# A nanobody against the mixed surface of Campylobacter YbeY

This site on the Campylobacter endoribonuclease YbeY set exposed hydrophobic side chains among acidic ones. A binder had to cover the greasy patches without paying too much to bury or crowd the neighboring charges. All structures and binding effects described here were computed and would need confirmation by experiment.

Target sequence: MILCEEEIDISFLEKIASKMSNADVELVFVDEKTMHKINLEQRGIDKSTDVLSFPLEPNFNDLLGSIVINLDEVKTKALEFNHTQDEEIALLFIHAMLHLLGYDHEVDQGQMREKEKELIGFFKLPPSLIIRTQKGE

Starting nanobody: QVQLVESGGGLVQAGGSLRLSCAASGYDGNIFFAGWYRQAPGKERELVAGIFFLLTFKYYADSVKGRFTISRDNAKNTVYLQMNSLKPEDTAVYYCAAVGGQGGGEDYWGQGTQVTVSS

Folding the sequences together gives this model.
């Protein structure tokens, strides 16, 4: 179940989350300035980003952690790549959920990207999201 | 260095109440989540209640919903667990933990405080 206090319709994200895990996850939507502040204060990085994930230890938690999504970046990327904002949110959510579940594309052999591709296909998201993910390498 | 110190544990009869405190010292402001965990003999350590600093949302395990309340006093750098309507199955060592921004998982743990609920 997604723990979210925003009025954004998250019903599609709940379907994605249920496919990926039985555990709960916090979801926060922020603007560019707030994301920059969080990234600086929590990660020591003096710039904004599109999504952050904050995992809890999975062995003894029914709560995976937190996902923070930058809505300003969602709007920009949706226009740039001719996707809906919901499609961009779904991509970022899948990516962040995989990090919470322990995937790390920086040190794996492609397992995270293969899982992203599988989930994009399963939920009938545009195939262009797969191409975008591969190109971001 | 950040140190977490729990207090408030002890022996209590079923139906009673206890209030646990977790005081942080050496804290530099990077914590985004704090939680109370417990471990009963022969069982896995479990998250009982948590508070996210990014939202006002408070997480509770199903076994304690409606009986336990987590709260935070930012001025004292202290997190509390109010435990009401205690049951013998609440008997465990209770740990305070906090998660900061530099790694995965819980970065700081207290030493634990024993809670024993007698029938």
């Amino acid at each position: 179940m997604i723990l979210c206090e925003e009025e954004i319709d998250i019903s599609f994200l709940e379907k994605i989350a249920s496919k990926m895990s039985n555990a709960d996850v916090e979801l926060v939507f922020v603007d560019e300035k707030t994301m920059h502040k969080i990234n600086l204060e929590q990660r020591g990085i003096d710039k904004s980003t599109d999504v952050l994930s904050f995992p809890l230890e999975p062995n003894f938690n029914d709560l995976l952690g937190s996902i923070v999504i930058n809505l300003d970046e969602v709007k920009t990327k949706a226009l740039e790549f001719n996707h809906t904002q919901d499609e961009e949110i779904a991509l970022l959510f899948i990516h962040a959920m995989l990090h919470l579940l322990g995937y790390d594309h920086e040190v794996d052999q492609g397992q995270m990207r293969e899982k992203e591709k599988e989930l994009i296909g399963f939920f009938k998201l545009p195939p262009s999201l797969i191409i975008r993910t591969q190109k971001g390498e | 260095q950040v140190q977490l110190v729990e207090s408030g544990g002890g022996l209590v009869q079923a139906g009673g109440s206890l209030r646990l405190s977790c005081a942080a010292s050496g804290y530099d402001g990077n914590i985004f989540f704090a939680g109370w965990y417990r471990q009963a003999p022969g069982k896995e350590r479990e998250l009982v209640a948590g508070i996210f600093f990014l939202l006002t949302f408070k997480y509770y395990a199903d076994s304690v919903k409606g009986r336990f309340t987590i709260s935070r006093d930012n001025a004292k750098n202290t997190v509390y667990l109010q435990m009401n309507s205690l049951k013998p199955e609440d008997t465990a060592v209770y740990y305070c933990a906090a998660v900061g921004g530099q790694g995965g998982g819980e970065d700081y743990w207290g030493q634990g405080t024993q809670v024993t609920v007698s029938s």

Residues were numbered sequentially along each chain, not by an antibody scheme. Every change was made in the binder and compared with the parent, the best design up to that step.

## CDR1 and CDR2 along the target's strands and loops

Step 1 made Phe33Asn in CDR1, where the ring had rested on target Leu56. The variant was predicted to bind far worse and was dropped. It could not be placed reliably on the target, probably because a small polar amide was a poor cover for leucine.

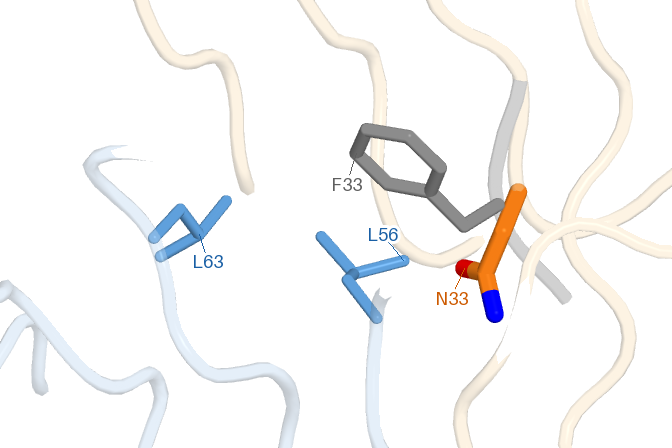
Phe33Asn overlaid on the parent's pose near Leu56 and Leu63, with the old side chain gray, the new one orange and target residues blue. Each close-up shows one of several predicted models, with close polar atoms joined by dashes; the description keeps to bonds found in a majority of the models.

Step 2 combined Phe32Glu + Phe57Ser, removing rings that had met target Phe54 and Leu3, respectively. Computed binding went down, and the parent stayed. No trustworthy binding mode emerged. Lost hydrophobic contact was a plausible cause, but neither change could be blamed individually.

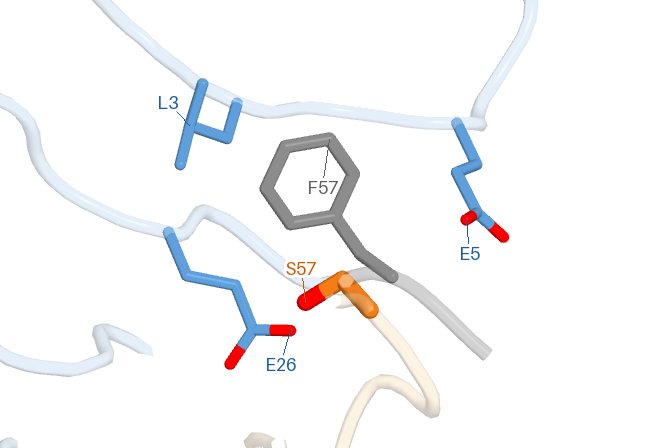
Phe57Ser overlaid on the parent's pose beside target Leu3, Glu5 and Glu26.

Step 3 took the CDR2 ring lying on target Leu3 and made Phe57Ile alone. The predicted effect was positive, and this became the parent. Ile57 kept Leu3 and also reached target Glu5 and Glu26. Elsewhere, binder Phe33 gained target Leu63, binder Leu54 gained Val28, and binder Asn30 made a backbone hydrogen bond to Gln42, although binder Tyr37 lost its bond to Asn61. A smaller side chain may have let the loops seat more closely.

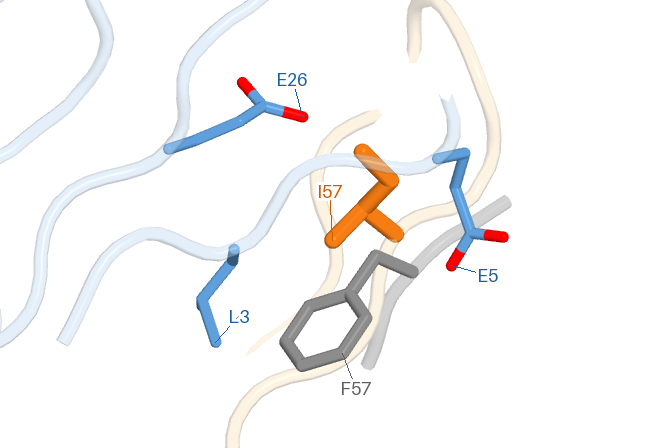
Phe57Ile with target Leu3, Glu5 and Glu26.

Step 4, Leu55Thr, altered a CDR2 residue in contact with target Val28. This design was predicted to bind better and was carried forward. Thr55 still touched Val28 and now hydrogen-bonded to target Glu26, while the bond from binder Asn30 disappeared. Threonine likely suited this boundary by offering a methyl to the valine and a hydroxyl to the carboxylate.

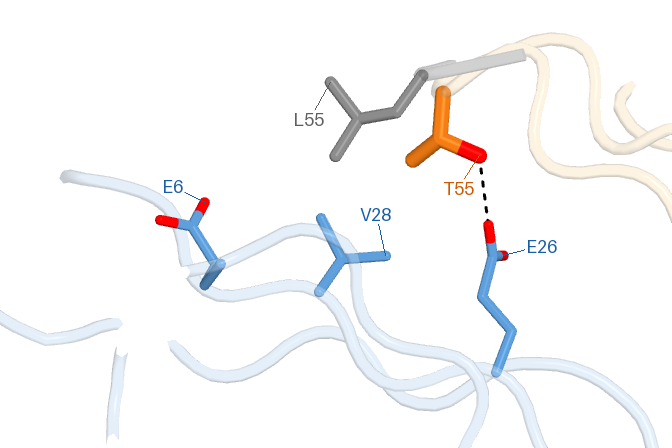
Leu55Thr among target Glu6, Glu26 and Val28.

## CDR3 at the rim

Step 5 introduced Gln102Leu, where glutamine had only grazed target Glu41, Gln42 and Gly44. Computed binding was essentially unchanged, so the parent was kept. Leu102 leaned on target Arg43, a contact perhaps too exposed to matter.

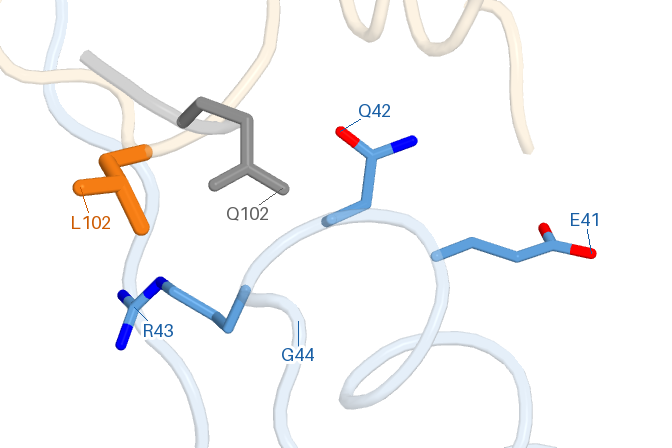
Gln102Leu near target Glu41, Gln42, Arg43 and Gly44.

Step 6 paired Gly101Ala + Glu106Asn. Gly101 had made a backbone hydrogen bond to target Gln42. Glu106 had touched target Leu56 and hydrogen-bonded to Asn61 and the Glu57 backbone, while sitting near the Glu57 charge. The predicted effect was neutral, and the pair was set aside. Ala101 lay against Gln42, Asn106 kept only faint contact, and binder Phe32 gained Leu56. Relief of repulsion may have offset the lost hydrogen bonds.

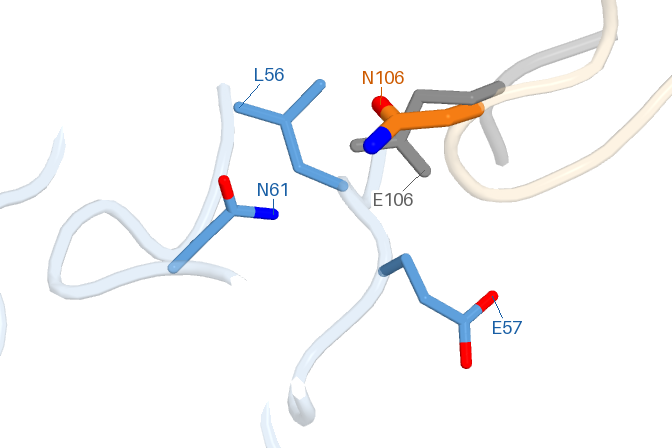
Glu106Asn beside target Leu56, Glu57 and Asn61.

## Around target Leu63

Step 7 tested Phe33Met on the ring that now spanned target Leu56 and Leu63. It was predicted to diminish binding sharply and was discarded. The complex had no dependable geometry. Together with the asparagine result, this suggested that the position needed a broad, rigid ring, and that hydrophobicity alone was insufficient.

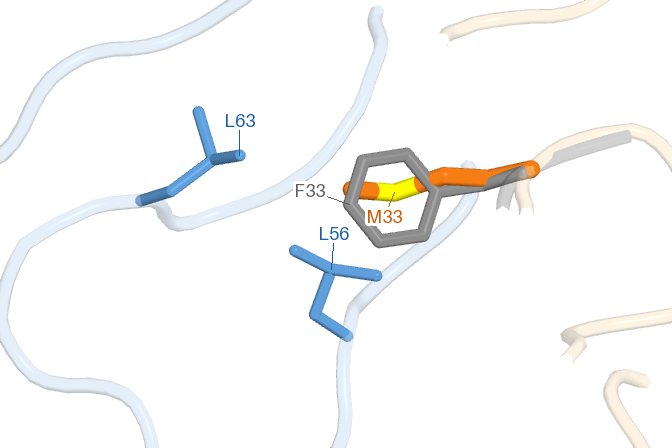
Phe33Met with target Leu56 and Leu63.

Step 8 was Tyr59Arg, at a CDR2 residue touching target Leu3, Asp24 and Leu63. Computed binding fell steeply, leaving the parent in place. The nanobody shifted, and Arg59 retained only Leu3, with no salt bridge to Asp24. Binder Arg45, Leu47 and Phe52 lost target Phe60, Leu63 and Gly65, respectively, while binder Asp107 met Glu57. The tyrosine ring had probably braced this whole side of the interface.

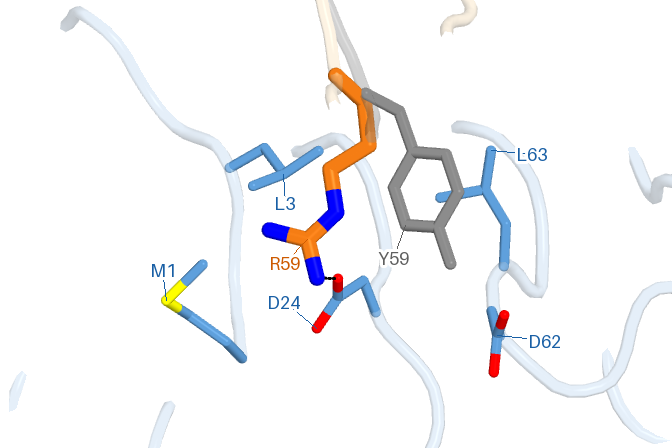
Tyr59Arg near target Leu3, Asp24, Asp62 and Leu63.

## CDR2 between the helix and the sheet

Step 9, Leu54Ile, moved the branch point of a side chain resting on Ile38 in a target helix. The change was expected to hurt and was not kept. Ile54 still met Ile38, and binder Phe32 gained target Leu56, so the contacts did not explain the decline. Branching nearer the backbone may have fitted the loop less well.

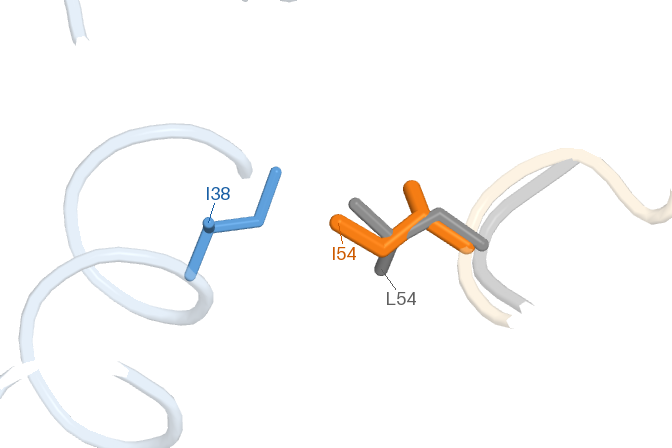
Leu54Ile against target Ile38.

Step 10 probed the same Ile38 contact with Leu54Asn. The predicted effect was strongly negative, and leucine stayed. No credible docked arrangement was found. Asparagine resembles leucine in outline, so its polarity was the likely problem.

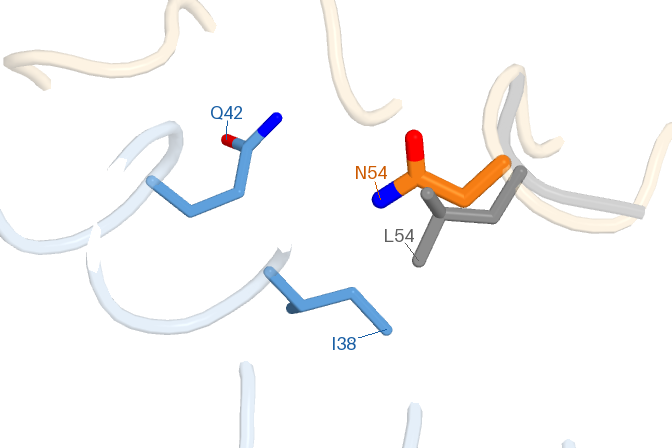
Leu54Asn overlaid on the parent's pose near target Ile38 and Gln42.

Step 11 made Ile57Asp, where isoleucine had touched target Leu3, Cys4, Glu5 and Glu26. Predicted binding held about level, and the parent was retained. Asp57 contacted Glu26 and sat near the like charges of Glu5 and Glu26, while binder Tyr59 lost Leu3. The contacts did not account for this tolerance, though compact size may have mattered more here than hydrophobicity.

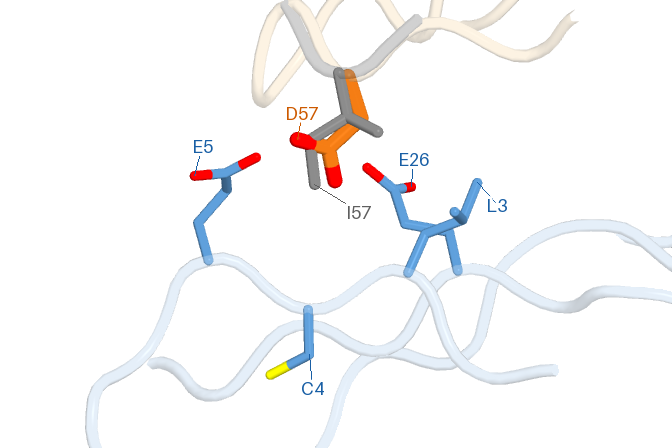
Ile57Asp among target Leu3, Cys4, Glu5 and Glu26.

## CDR1 and CDR3 around target Phe54 and Leu56

Step 12 joined Val99His + Gln102Gly in CDR3. Val99 had rested on target Leu56, and Gln102 had skimmed Glu41, Gln42 and Gly44. The pair was predicted to boost binding and became the parent. His99 stayed on Leu56, and Gly102 just brushed target Arg43. Binder Phe32 gained Leu56, while binder Tyr59 lost Leu3. The imidazole may have covered the leucine better, or glycine may have relaxed the loop; their contributions were not separated.

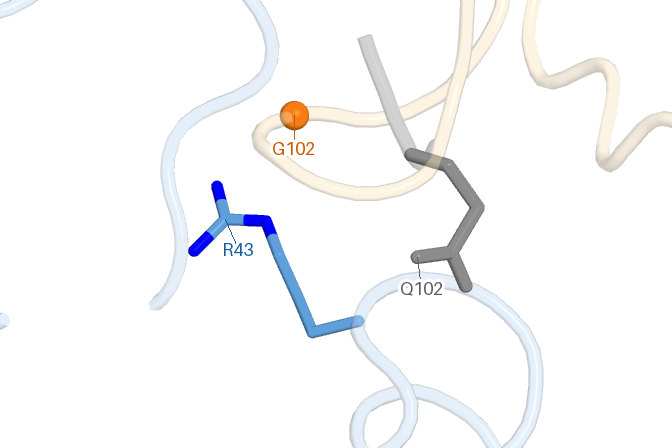
Gln102Gly near target Arg43, with the earlier binder overlaid on the new pose.

Step 13, Phe32Tyr, added a hydroxyl to the ring contacting target Phe54, Leu56 and Ser66. The variant was predicted to bind worse and was dropped. Tyr32 kept Phe54 and met target Pro55, hydrogen-bonding to its backbone, but left Leu56 and Ser66. Binder Ile57 also lost Leu3. Accommodating the hydroxyl apparently cost more packing than the bond repaid.

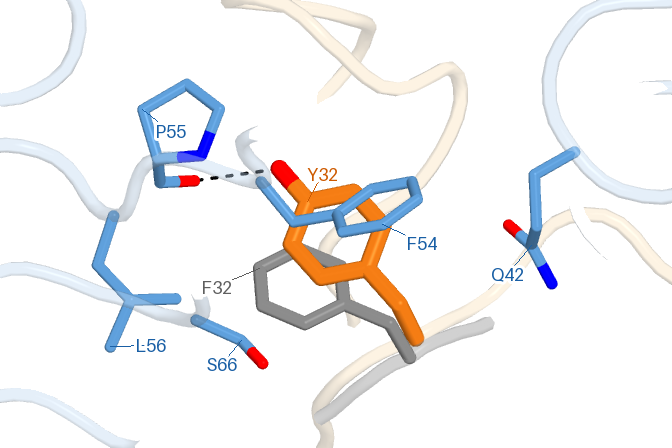
Phe32Tyr with target Phe54, Pro55, Leu56 and Ser66.

Step 14 replaced that same ring through Phe32Ile. Computed binding went down, so phenylalanine remained. Ile32 touched target Gln42 and Phe54 but missed Leu56 and Ser66, and binder Phe52 also lost Ser66. Both single changes at this position thus gave up the same contacts, suggesting a space best filled by an unsubstituted ring.

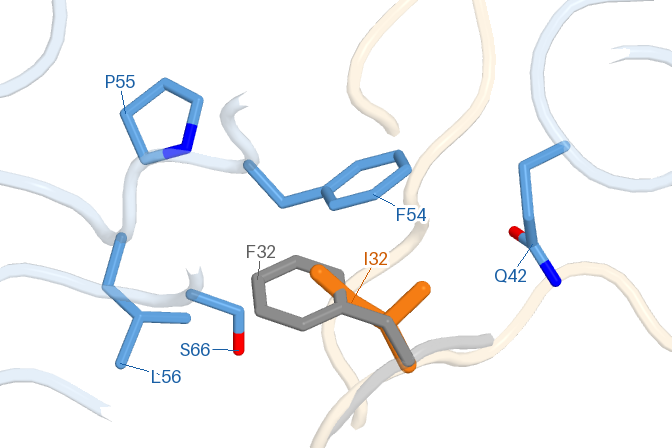
Phe32Ile with target Gln42, Phe54, Leu56 and Ser66.

Step 15 placed Gly101Asp where glycine had lightly touched target Gln42, Arg43 and Phe54. This was expected to hurt binding and was not adopted. Asp101 formed a salt bridge with Arg43 and lay against Phe54, while binder Tyr37 lost target Phe60. The ion pair may not have repaid the cost of stripping water from a carboxylate beside a hydrophobic ring.

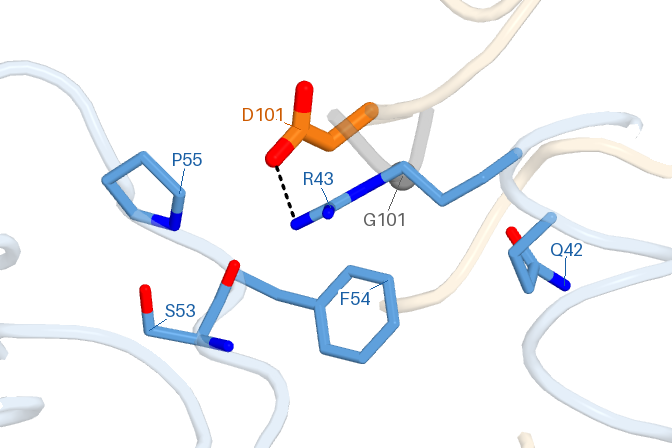
Gly101Asp near target Gln42, Arg43 and Phe54.

## The helical edge and the CDR3 loop

Step 16 combined Leu54Glu + Gly102Ala, at residues that had leaned on target Ile38 and grazed Arg43, respectively. The predicted effect was large and negative, and the parent stood. Glu54 remained on Ile38 but approached the like charge of target Glu41, while Ala102 touched Arg43 and Phe54. The glutamate seemed the likelier cause, given the earlier sensitivity of its position, but it was not tested alone.

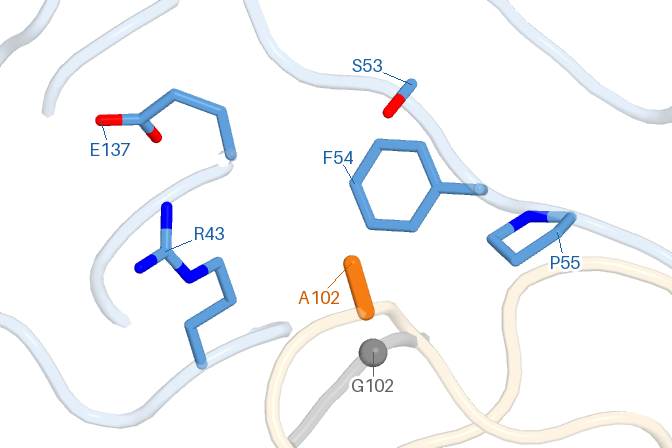
Gly102Ala near target Arg43 and Phe54.

Step 17 made Gly104Phe at a CDR3 position with no persistent target contact. Computed binding hardly moved, and glycine was kept. The ring found no lasting partner either, so it presumably buried little target surface.

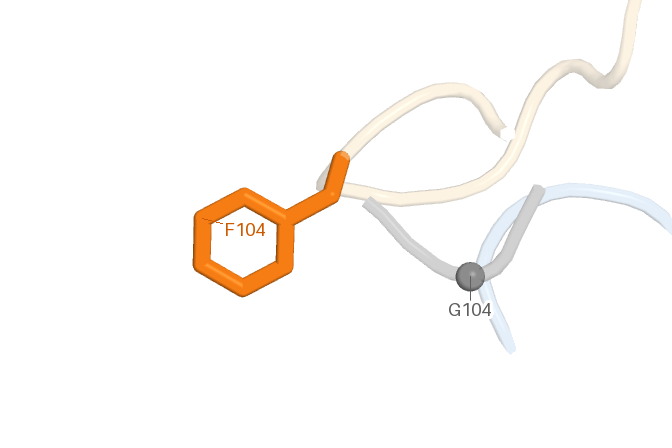
Gly104Phe with the earlier binder overlaid on the new pose and no target residue close enough to draw.

## The interface as a whole

The best design came from step 12 and carried Leu55Thr + Phe57Ile + Val99His + Gln102Gly. It was predicted to bind far better than the starting nanobody, with a confidently modelled interface.

Final sequence: QVQLVESGGGLVQAGGSLRLSCAASGYDGNIFFAGWYRQAPGKERELVAGIFFLTTIKYYADSVKGRFTISRDNAKNTVYLQMNSLKPEDTAVYYCAAHGGGGGGEDYWGQGTQVTVSS

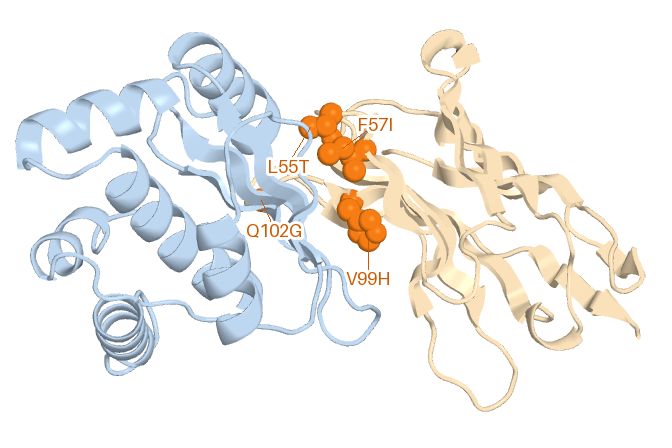
The final complex, with the target pale blue, the binder pale orange and side chains that differ from the start as orange spheres.

The predictions favored an aromatic core over the target's Phe54, Leu56 and Leu63, with phenylalanine at binder positions 32 and 33 and tyrosine at 59. Binder Phe52 covered target Glu26, Leu63, Gly65 and Ser66, while framework Tyr37, Arg45 and Leu47 held the Phe60 loop, though these residues were never varied.

In CDR2, the predictions preferred leucine at 54 against target Ile38, threonine at 55 to serve both Glu26 and Val28, and a side chain more compact than phenylalanine at 57. In CDR3, they favored His99 and Gly102 as a pair, with a small uncharged residue at 101.

They argued against replacing the core rings, putting polar groups against target Ile38, or trading packing for a lone hydrogen bond or salt bridge. Extra hydrophobic bulk at the CDR3 rim brought no predicted gain.